# Interface changes in a minibinder for an AraC family regulator

The starting design was an 86-residue minibinder directed at an AraC family transcriptional regulator from Paenibacillaceae, possibly a single domain of that protein. All structures and effects on binding described here are computed estimates, and none was measured.

Target sequence: MSVEIVERPTLLAAVIQVPRDGAKVREAWKQVEVLLADHPAVADRENGLVFIPEWQWKTGVETLWVGVEIRDAEGLPQGLQTVSLPARTYARIRVRGDKQRMWETYEELSAWFRSGPYERDTEEGSLGFESNPLHPVNPFDIPADEINDFHFDIYAPIKQP

Starting binder: MSRIVRIIRKFLSKLSNSEAERLRDNADDYEELQSLVEKFMSRFSPSELDEDGDGDISLEEFVRALKKYLRNYRAPSWFEPFEPEN

This is the structural model for those sequences.
Amino acid sequence: MSVEIVERPTLLAAVIQVPRDGAKVREAWKQVEVLLADHPAVADRENGLVFIPEWQWKTGVETLWVGVEIRDAEGLPQGLQTVSLPARTYARIRVRGDKQRMWETYEELSAWFRSGPYERDTEEGSLGFESNPLHPVNPFDIPADEINDFHFDIYAPIKQP
Amino acid sequence: MSRIVRIIRKFLSKLSNSEAERLRDNADDYEELQSLVEKFMSRFSPSELDEDGDGDISLEEFVRALKKYLRNYRAPSWFEPFEPEN
């Protein structure tokens, strides 16, 4: 398994802010699905996004934003905020396996930053995100104490030169 | 936010990124985690970490709370560890 360096274009998402709490994240995802069912602004219905405040990396994440990529903010329902990320470079690592593999994957990402020439961008306002394929199995539908097959990608922002 | 969590956050904020990563890398090894905490904590006075406190939190209590805390943010945002016991 290896970390890949990927460049991504500007990302705009419609989101709900929650505390870092798996039940709240799952509730927020369900609300996003309801509010944006068949909504023309949605750009990607195959992935659910969870944005992570990288400035809280060292001390612990307190807040998350749960949502979906959109084309523009036109006509968004009440109850949704937007997240706008500029085009930038990320370290991407793919999580595939059980709980042990999932934890090892986070450790591999951490080790990659420690040993390599790239610096993780933890400045205030810097967001990373997790991209969760919703098919064939939607992870937001699986209770926290039952999930043991992880399939998602981690995008960690790399500090710009 | 609880008092122990504020102390944990303050402790972590005073560490370098590499030191914080060492704690996270060893969160599942209680003895190694305790050893690292003792090493890193020796650089700070109690008042630097707990401005409101009476010094009533033992090292063992702090390390147990820190271990639980570190496990939470190593998992994906929608995953939570099980409670250890009732």

The binder sat on two neighbouring regions. Helices 1, 2 and 4, with the loop after helix 1, gathered around the target's W57–E62 loop, while binder E21 and D25 reached target S110 and R114. The binder's C-terminal loop laid P76, W78 and F79 against a largely hydrophobic surface that included target M102, I147, F150 and F152. Each variant was made from the running best and compared with it.

## Helix 1 and the adjoining loop

As far as binding the target goes, L12F was predicted to be detrimental. Binder L12, in helix 1, had rested against target T59, and with phenylalanine the complex could not be placed reliably. The rigid ring may have been too bulky for this spot.

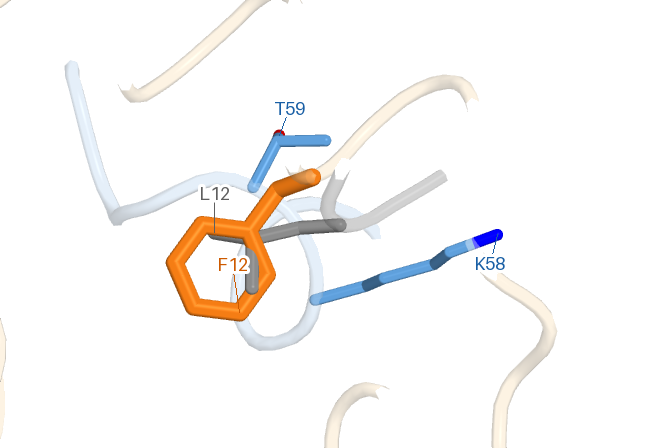
L12F beside target K58 and T59, with the old side chain in gray, the new one in orange and target residues in blue. In every panel, a dashed line is a polar contact in that particular model; the description keeps to bonds found in a majority of the models.

According to the structural model, L15A decreased binding. The backbone of binder L15, in the loop after helix 1, had hydrogen-bonded to target K58, but the variant had no dependable placement. Alanine offers the same backbone groups, so the leucine side chain may have helped to shape the loop.

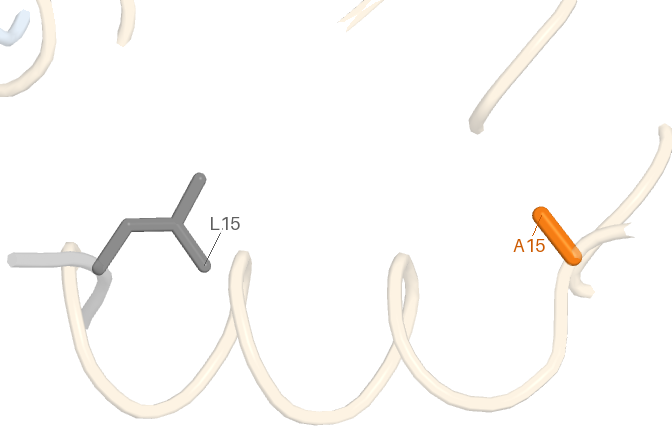
L15A laid onto the earlier design's pose, with no target residue close enough to be drawn.

## The helices around the target's W57–E62 loop

With E21Q, the complex was expected to form about as readily as before. Binder E21, in helix 2, had hydrogen-bonded to target S110, whereas the glutamine only grazed target W57. Binder S77 lost a hydrogen bond to target E130, and binder E80 moved away from the like charge of target D21. These effects may have offset each other, and the change was not kept.

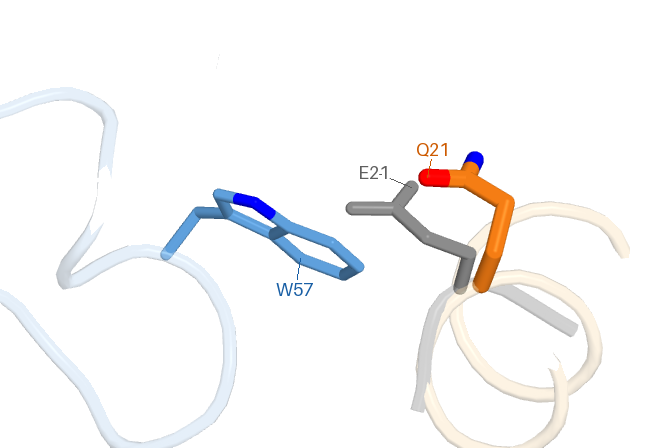
E21Q near target W57, with the old binder laid onto the new pose.

Benchmarked against the running best, the L15Y+A75V variant ranked lower for predicted binding. Both original residues lay in loops and bonded through their backbones, binder L15 to target K58 and binder A75 to target R20. No trustworthy arrangement emerged, and the loss could not be assigned to either larger side chain.

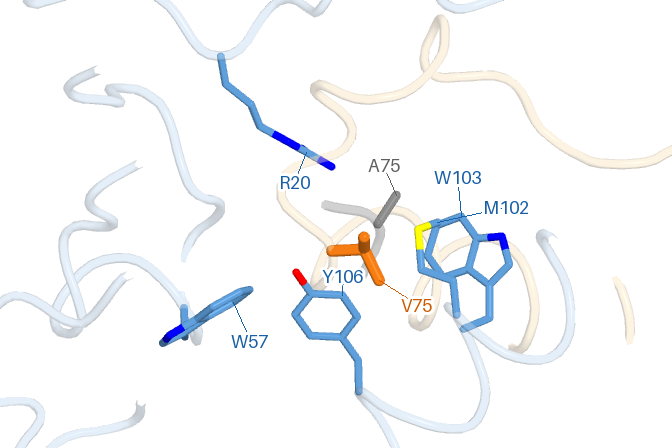
A75V with target R20, W57, M102, W103 and Y106.

The binder was next changed by A20D, and what followed for modelled binding was impairment. Binder A20, in helix 2, had lain against target K58. Aspartate might in principle pair with that lysine, but the complex became uncertain, perhaps because a charged group was hard to accommodate where a methyl had fitted.

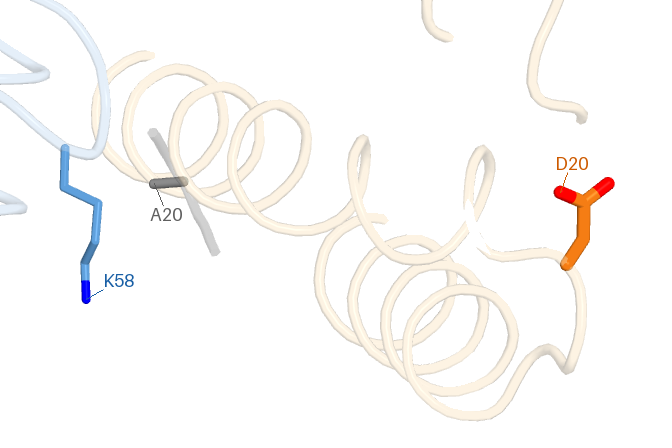
A20D beside target K58, laid onto the earlier design's pose.

For target binding, R9L was computed to be detrimental. Binder R9, in helix 1, had lain along target E62 and formed a salt bridge with it. Leucine cannot supply that charge, which plausibly explains why no convincing placement was found.

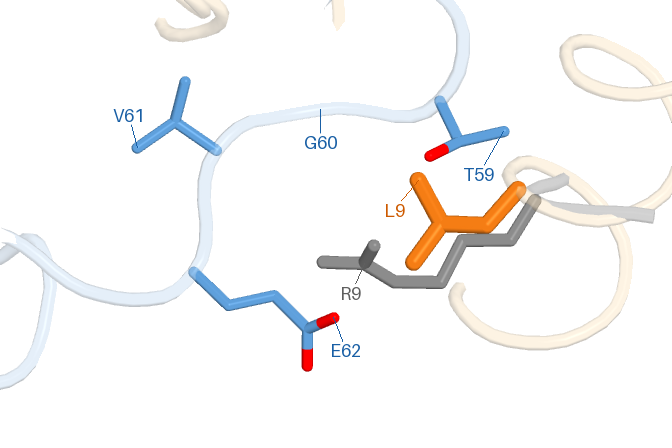
R9L laid onto the earlier design's pose, with target T59, G60, V61 and E62.

In the model, L12I+N72F left binding essentially unaffected. Binder I12 kept the contact with target T59 and added target K58. In helix 4, binder F72 retained the backbone hydrogen bond to target R20 and also leaned against that residue. Elsewhere, binder A75 gained target Y106 and binder W78 lost its packing against target N132. The pair was tolerated, but the starting design remained the running best.

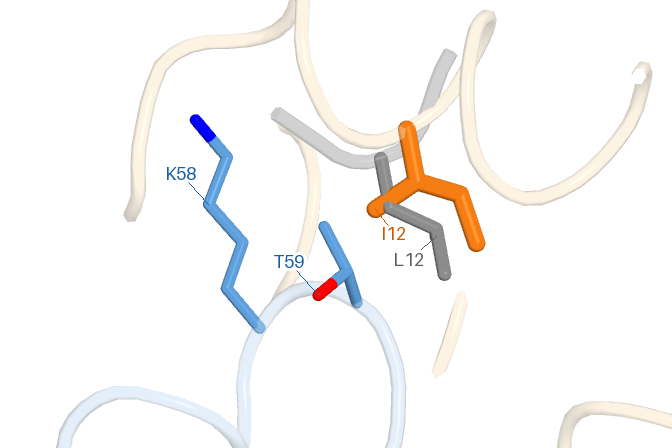
L12I with target K58 and T59.

With Y73N, the complex was predicted to form far more readily. Binder Y73, in helix 4, had simply rested on target G60. Asparagine kept that contact and added a hydrogen bond to the backbone of target V61, suggesting that a short amide suited this loop's exposed backbone better than a large ring. Binder W78 also gained a hydrogen bond to target E130 while leaving target I147 and F150, so the benefit may not have been purely local. This variant became the running best.

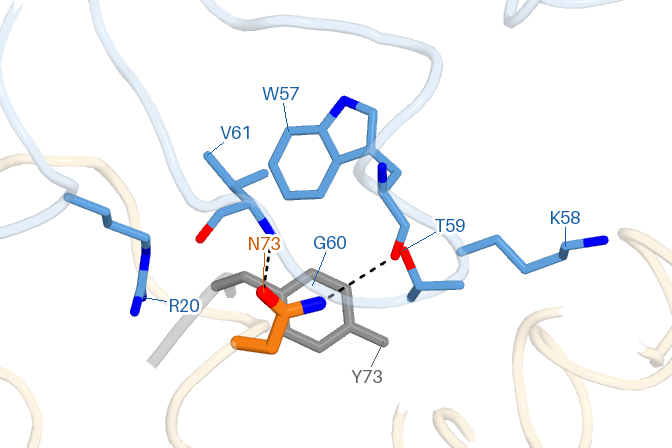
Y73N with target R20 and W57 through V61.

## The C-terminal loop and its neighbours

Set against the running best, the S77G+W78Y variant ranked higher for predicted binding. Binder S77 by now only brushed target D21 and G22, and glycine likewise made only light contacts. Binder W78 had lain against target R26, N132 and F140 and hydrogen-bonded to target E130. Tyrosine kept a backbone bond to target R26, hydrogen-bonded to target N132 and settled against target P139, I147, F150 and F152. Binder F79 also gained a backbone-to-backbone bond with target G22. A more flexible loop may have helped the smaller ring reach the hydrophobic surface, although neither change was tested alone. Both were carried forward.

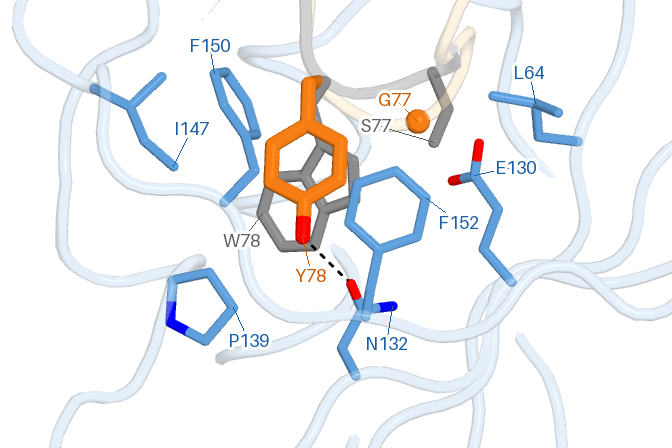
S77G+W78Y with target L64, E130, N132, P139, I147, F150 and F152.

The binder was then changed by P76A, and the computed result was severe impairment. In the running best, this loop proline bonded through its backbone to target R20 and nestled among target I52, W57, V61 and L64. Alanine retained only I52 and W57, and binder F79 lost its bond to target G22. New backbone bonds from binder A75 and G77 did not compensate. The proline ring probably both filled the site and restrained the loop.

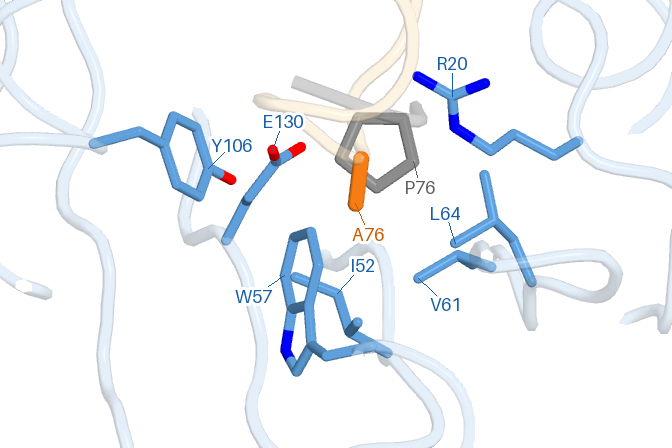
P76A with target R20, I52, W57, V61, L64, Y106 and E130.

As far as binding goes, R24Y+A75G was predicted to be strongly detrimental. Binder R24, in helix 2, had lain against target W57 and hydrogen-bonded to its backbone. Tyrosine bonded to the backbones of both target W57 and K58 and shifted its packing to K58. Glycine at binder position 75 gained a backbone bond to target R20 but gave up alanine's contacts with target M102 and Y106, and binder P76 left target I52 and W57. A loosened loop could explain the loss, but the two changes were not separated.

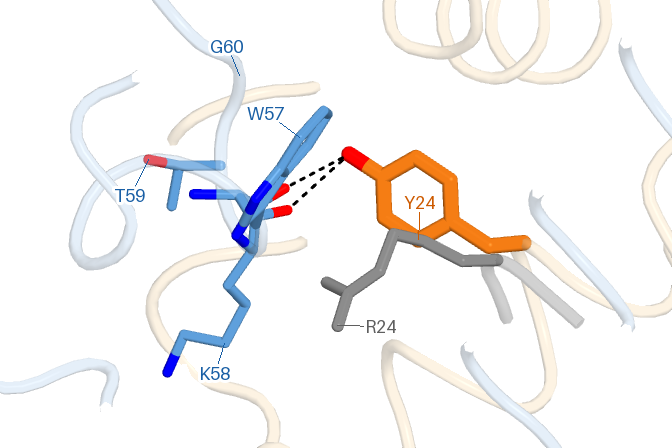
R24Y with target W57, K58, T59 and G60.

According to the model, R24K+P76R decreased binding sharply. Binder K24 kept the hydrogen bond to the backbone of target W57 but no longer packed against that residue. Binder R76 lost the proline's hydrophobic contacts and brought a positive charge close to target R20. Given the P76A result, removing the proline was the likelier cause, though the lysine may have contributed.

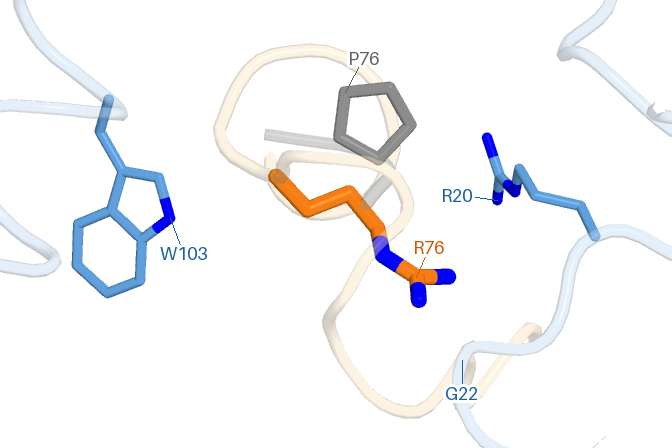
P76R with target R20, G22 and W103, the old binder laid onto the new pose.

With P81Q, the complex was expected to form less readily. Both proline and glutamine touched target D21 from this loop position, so the direct contact did not explain the result. Binder Y78 lost target F152 and binder F79 lost target K99, hinting that the proline had steadied the preceding stretch.

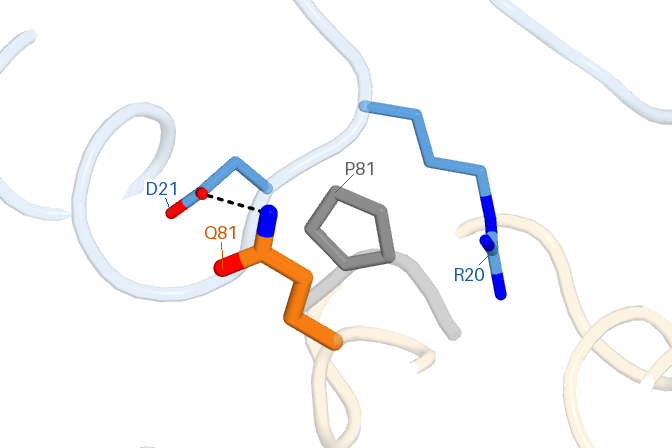
P81Q beside target R20 and D21.

## Contacts on either side of the target's W57–E62 loop

Compared with the running best, the R9A+A75G variant ranked far lower for predicted binding. Binder R9 had paired with target E62 and hydrogen-bonded to the backbones of target T59 and G60. In the variant the binder shifted, with its A9 lying against target Q100, W103 and E104, and its L12, S13 and L15 losing their hold on target K58 and T59. Binder G75 made only glancing contacts where alanine had packed against target M102 and Y106. The shift was consistent with R9 anchoring helix 1, although A75G could share responsibility.

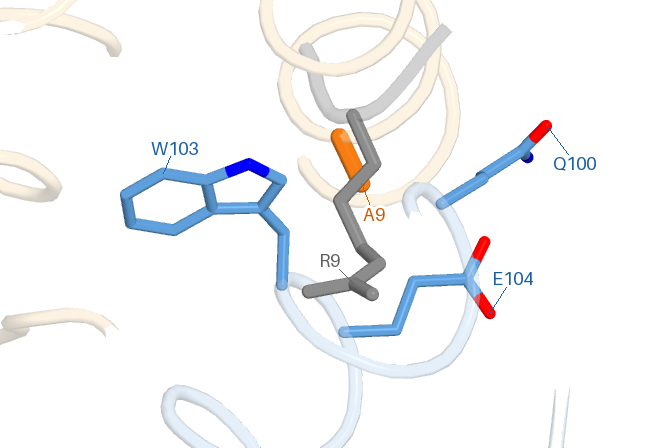
R9A with target Q100, W103 and E104, the old binder laid onto the new pose.

The binder was changed by R24Y+N72Y, and what followed for modelled binding was enhancement. Where binder R24 had engaged only target W57, tyrosine packed against both W57 and K58 and hydrogen-bonded to both backbones. Binder Y72 kept the backbone bond to target R20 and replaced asparagine's side-chain bond with packing, as suits a flat ring beside arginine. Binder N17, A20 and E21 also closed onto target W57, although binder S13 lost its bond to target K58. Both changes were carried forward, and neither could be credited alone. The earlier loss with R24Y+A75G now pointed more toward the glycine.

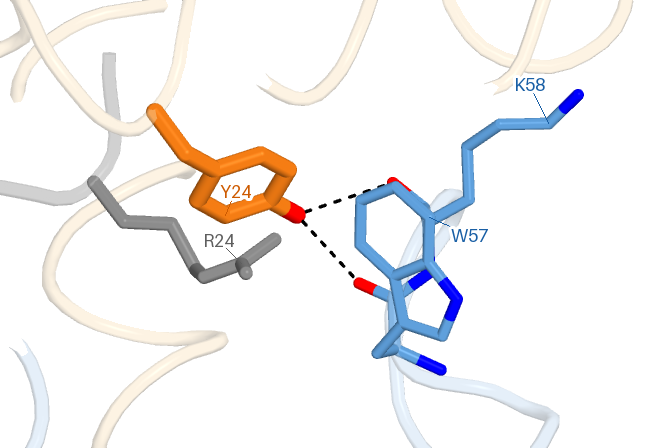
R24Y with target W57 and K58.

For target binding, L15Q was computed to be highly detrimental. Binder L15 had still contributed only its backbone bond to target K58, yet with glutamine the complex could not be positioned reliably. As with alanine, an indirect effect on the binder's loop seemed likely.

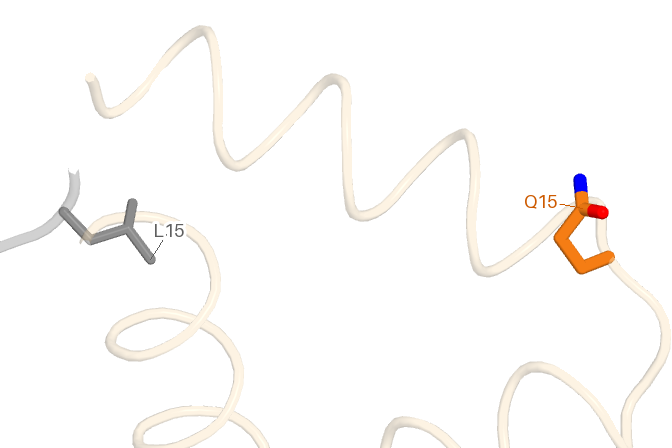
L15Q laid onto the earlier design's pose, with no target residue near enough to be drawn.

The structural model indicated that L15F+A75P greatly decreased binding. Binder F15 preserved the backbone bond to target K58. Binder P75 touched target Y106 but lost alanine's contact with target M102 and its backbone bond to target R20. Binder Y72 also lost its bond to R20, and binder R71 left target W103. Proline may have distorted this segment, but a cost from replacing L15 could not be excluded.

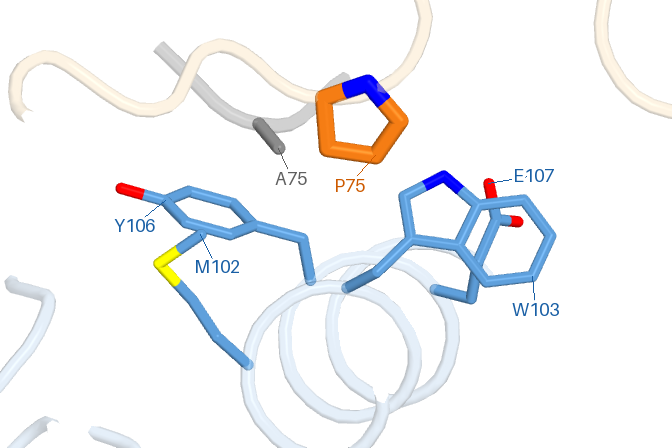
A75P with target M102, W103, Y106 and E107.

With R9Q+R71H, the complex was predicted to form less readily. Binder Q9 only skimmed target T59, losing arginine's hydrogen bond there and its salt bridge to target E62. In helix 4, binder H71 stayed against target W103, as arginine had, and added a hydrogen bond to target E107. The lost salt bridge was the more plausible cause, in line with R9L.

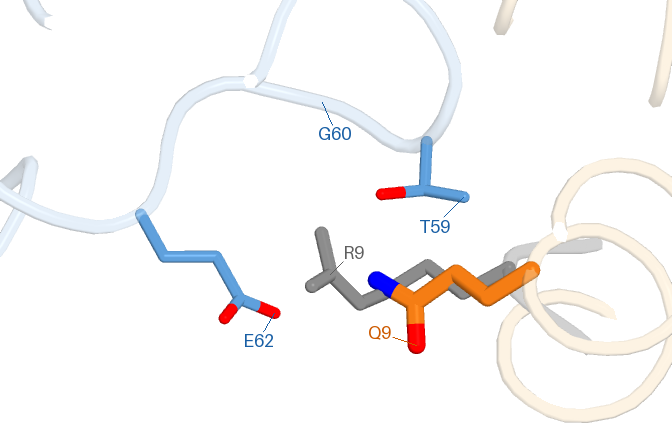
R9Q with target T59, G60 and E62.

## The assembled interface

The best design overall carried R24Y+N72Y+Y73N+S77G+W78Y. Its predicted binding ranked far above that of the start, and its interface was modelled with confidence.

Final binder: MSRIVRIIRKFLSKLSNSEAERLYDNADDYEELQSLVEKFMSRFSPSELDEDGDGDISLEEFVRALKKYLRYNRAPGYFEPFEPEN

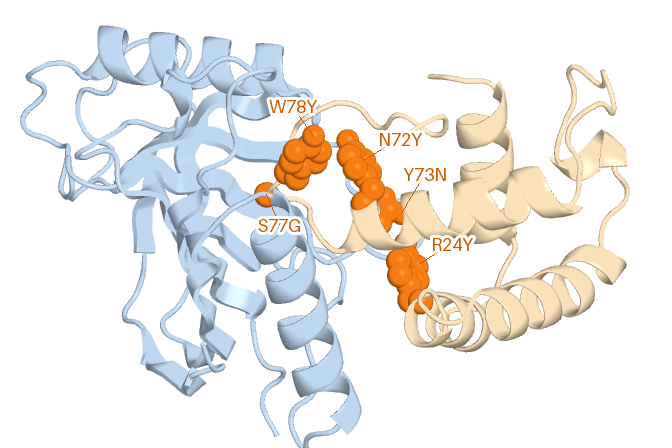
The final complex, with the target in pale blue, the binder in pale orange and side chains that differ from the start as orange spheres.

The predictions favored a binder that gripped the target's W57–E62 loop from several sides. This called for arginine at binder position 9 to pair with target E62, an aliphatic residue at 12 against target T59, leucine at 15 and a small uncharged residue at 20. Tyrosines at 24 and 72 were favored as a pair, lying against target W57 and K58 and against target R20, respectively. Asparagine in place of tyrosine at 73 gave the clearest single gain, although its bond to target V61 was not evident in the final model.

In the binder's C-terminal loop, the predictions favored alanine at 75 near target R20 and M102, prolines at 76 and 81, and glycine at 77 together with tyrosine at 78, which reached target F150. They disfavored removing the charge at 9, an aromatic ring at 12, aspartate at 20 and replacing either proline. Every variant that altered L15 or A75 also had weaker predicted binding, though A75 was never changed alone.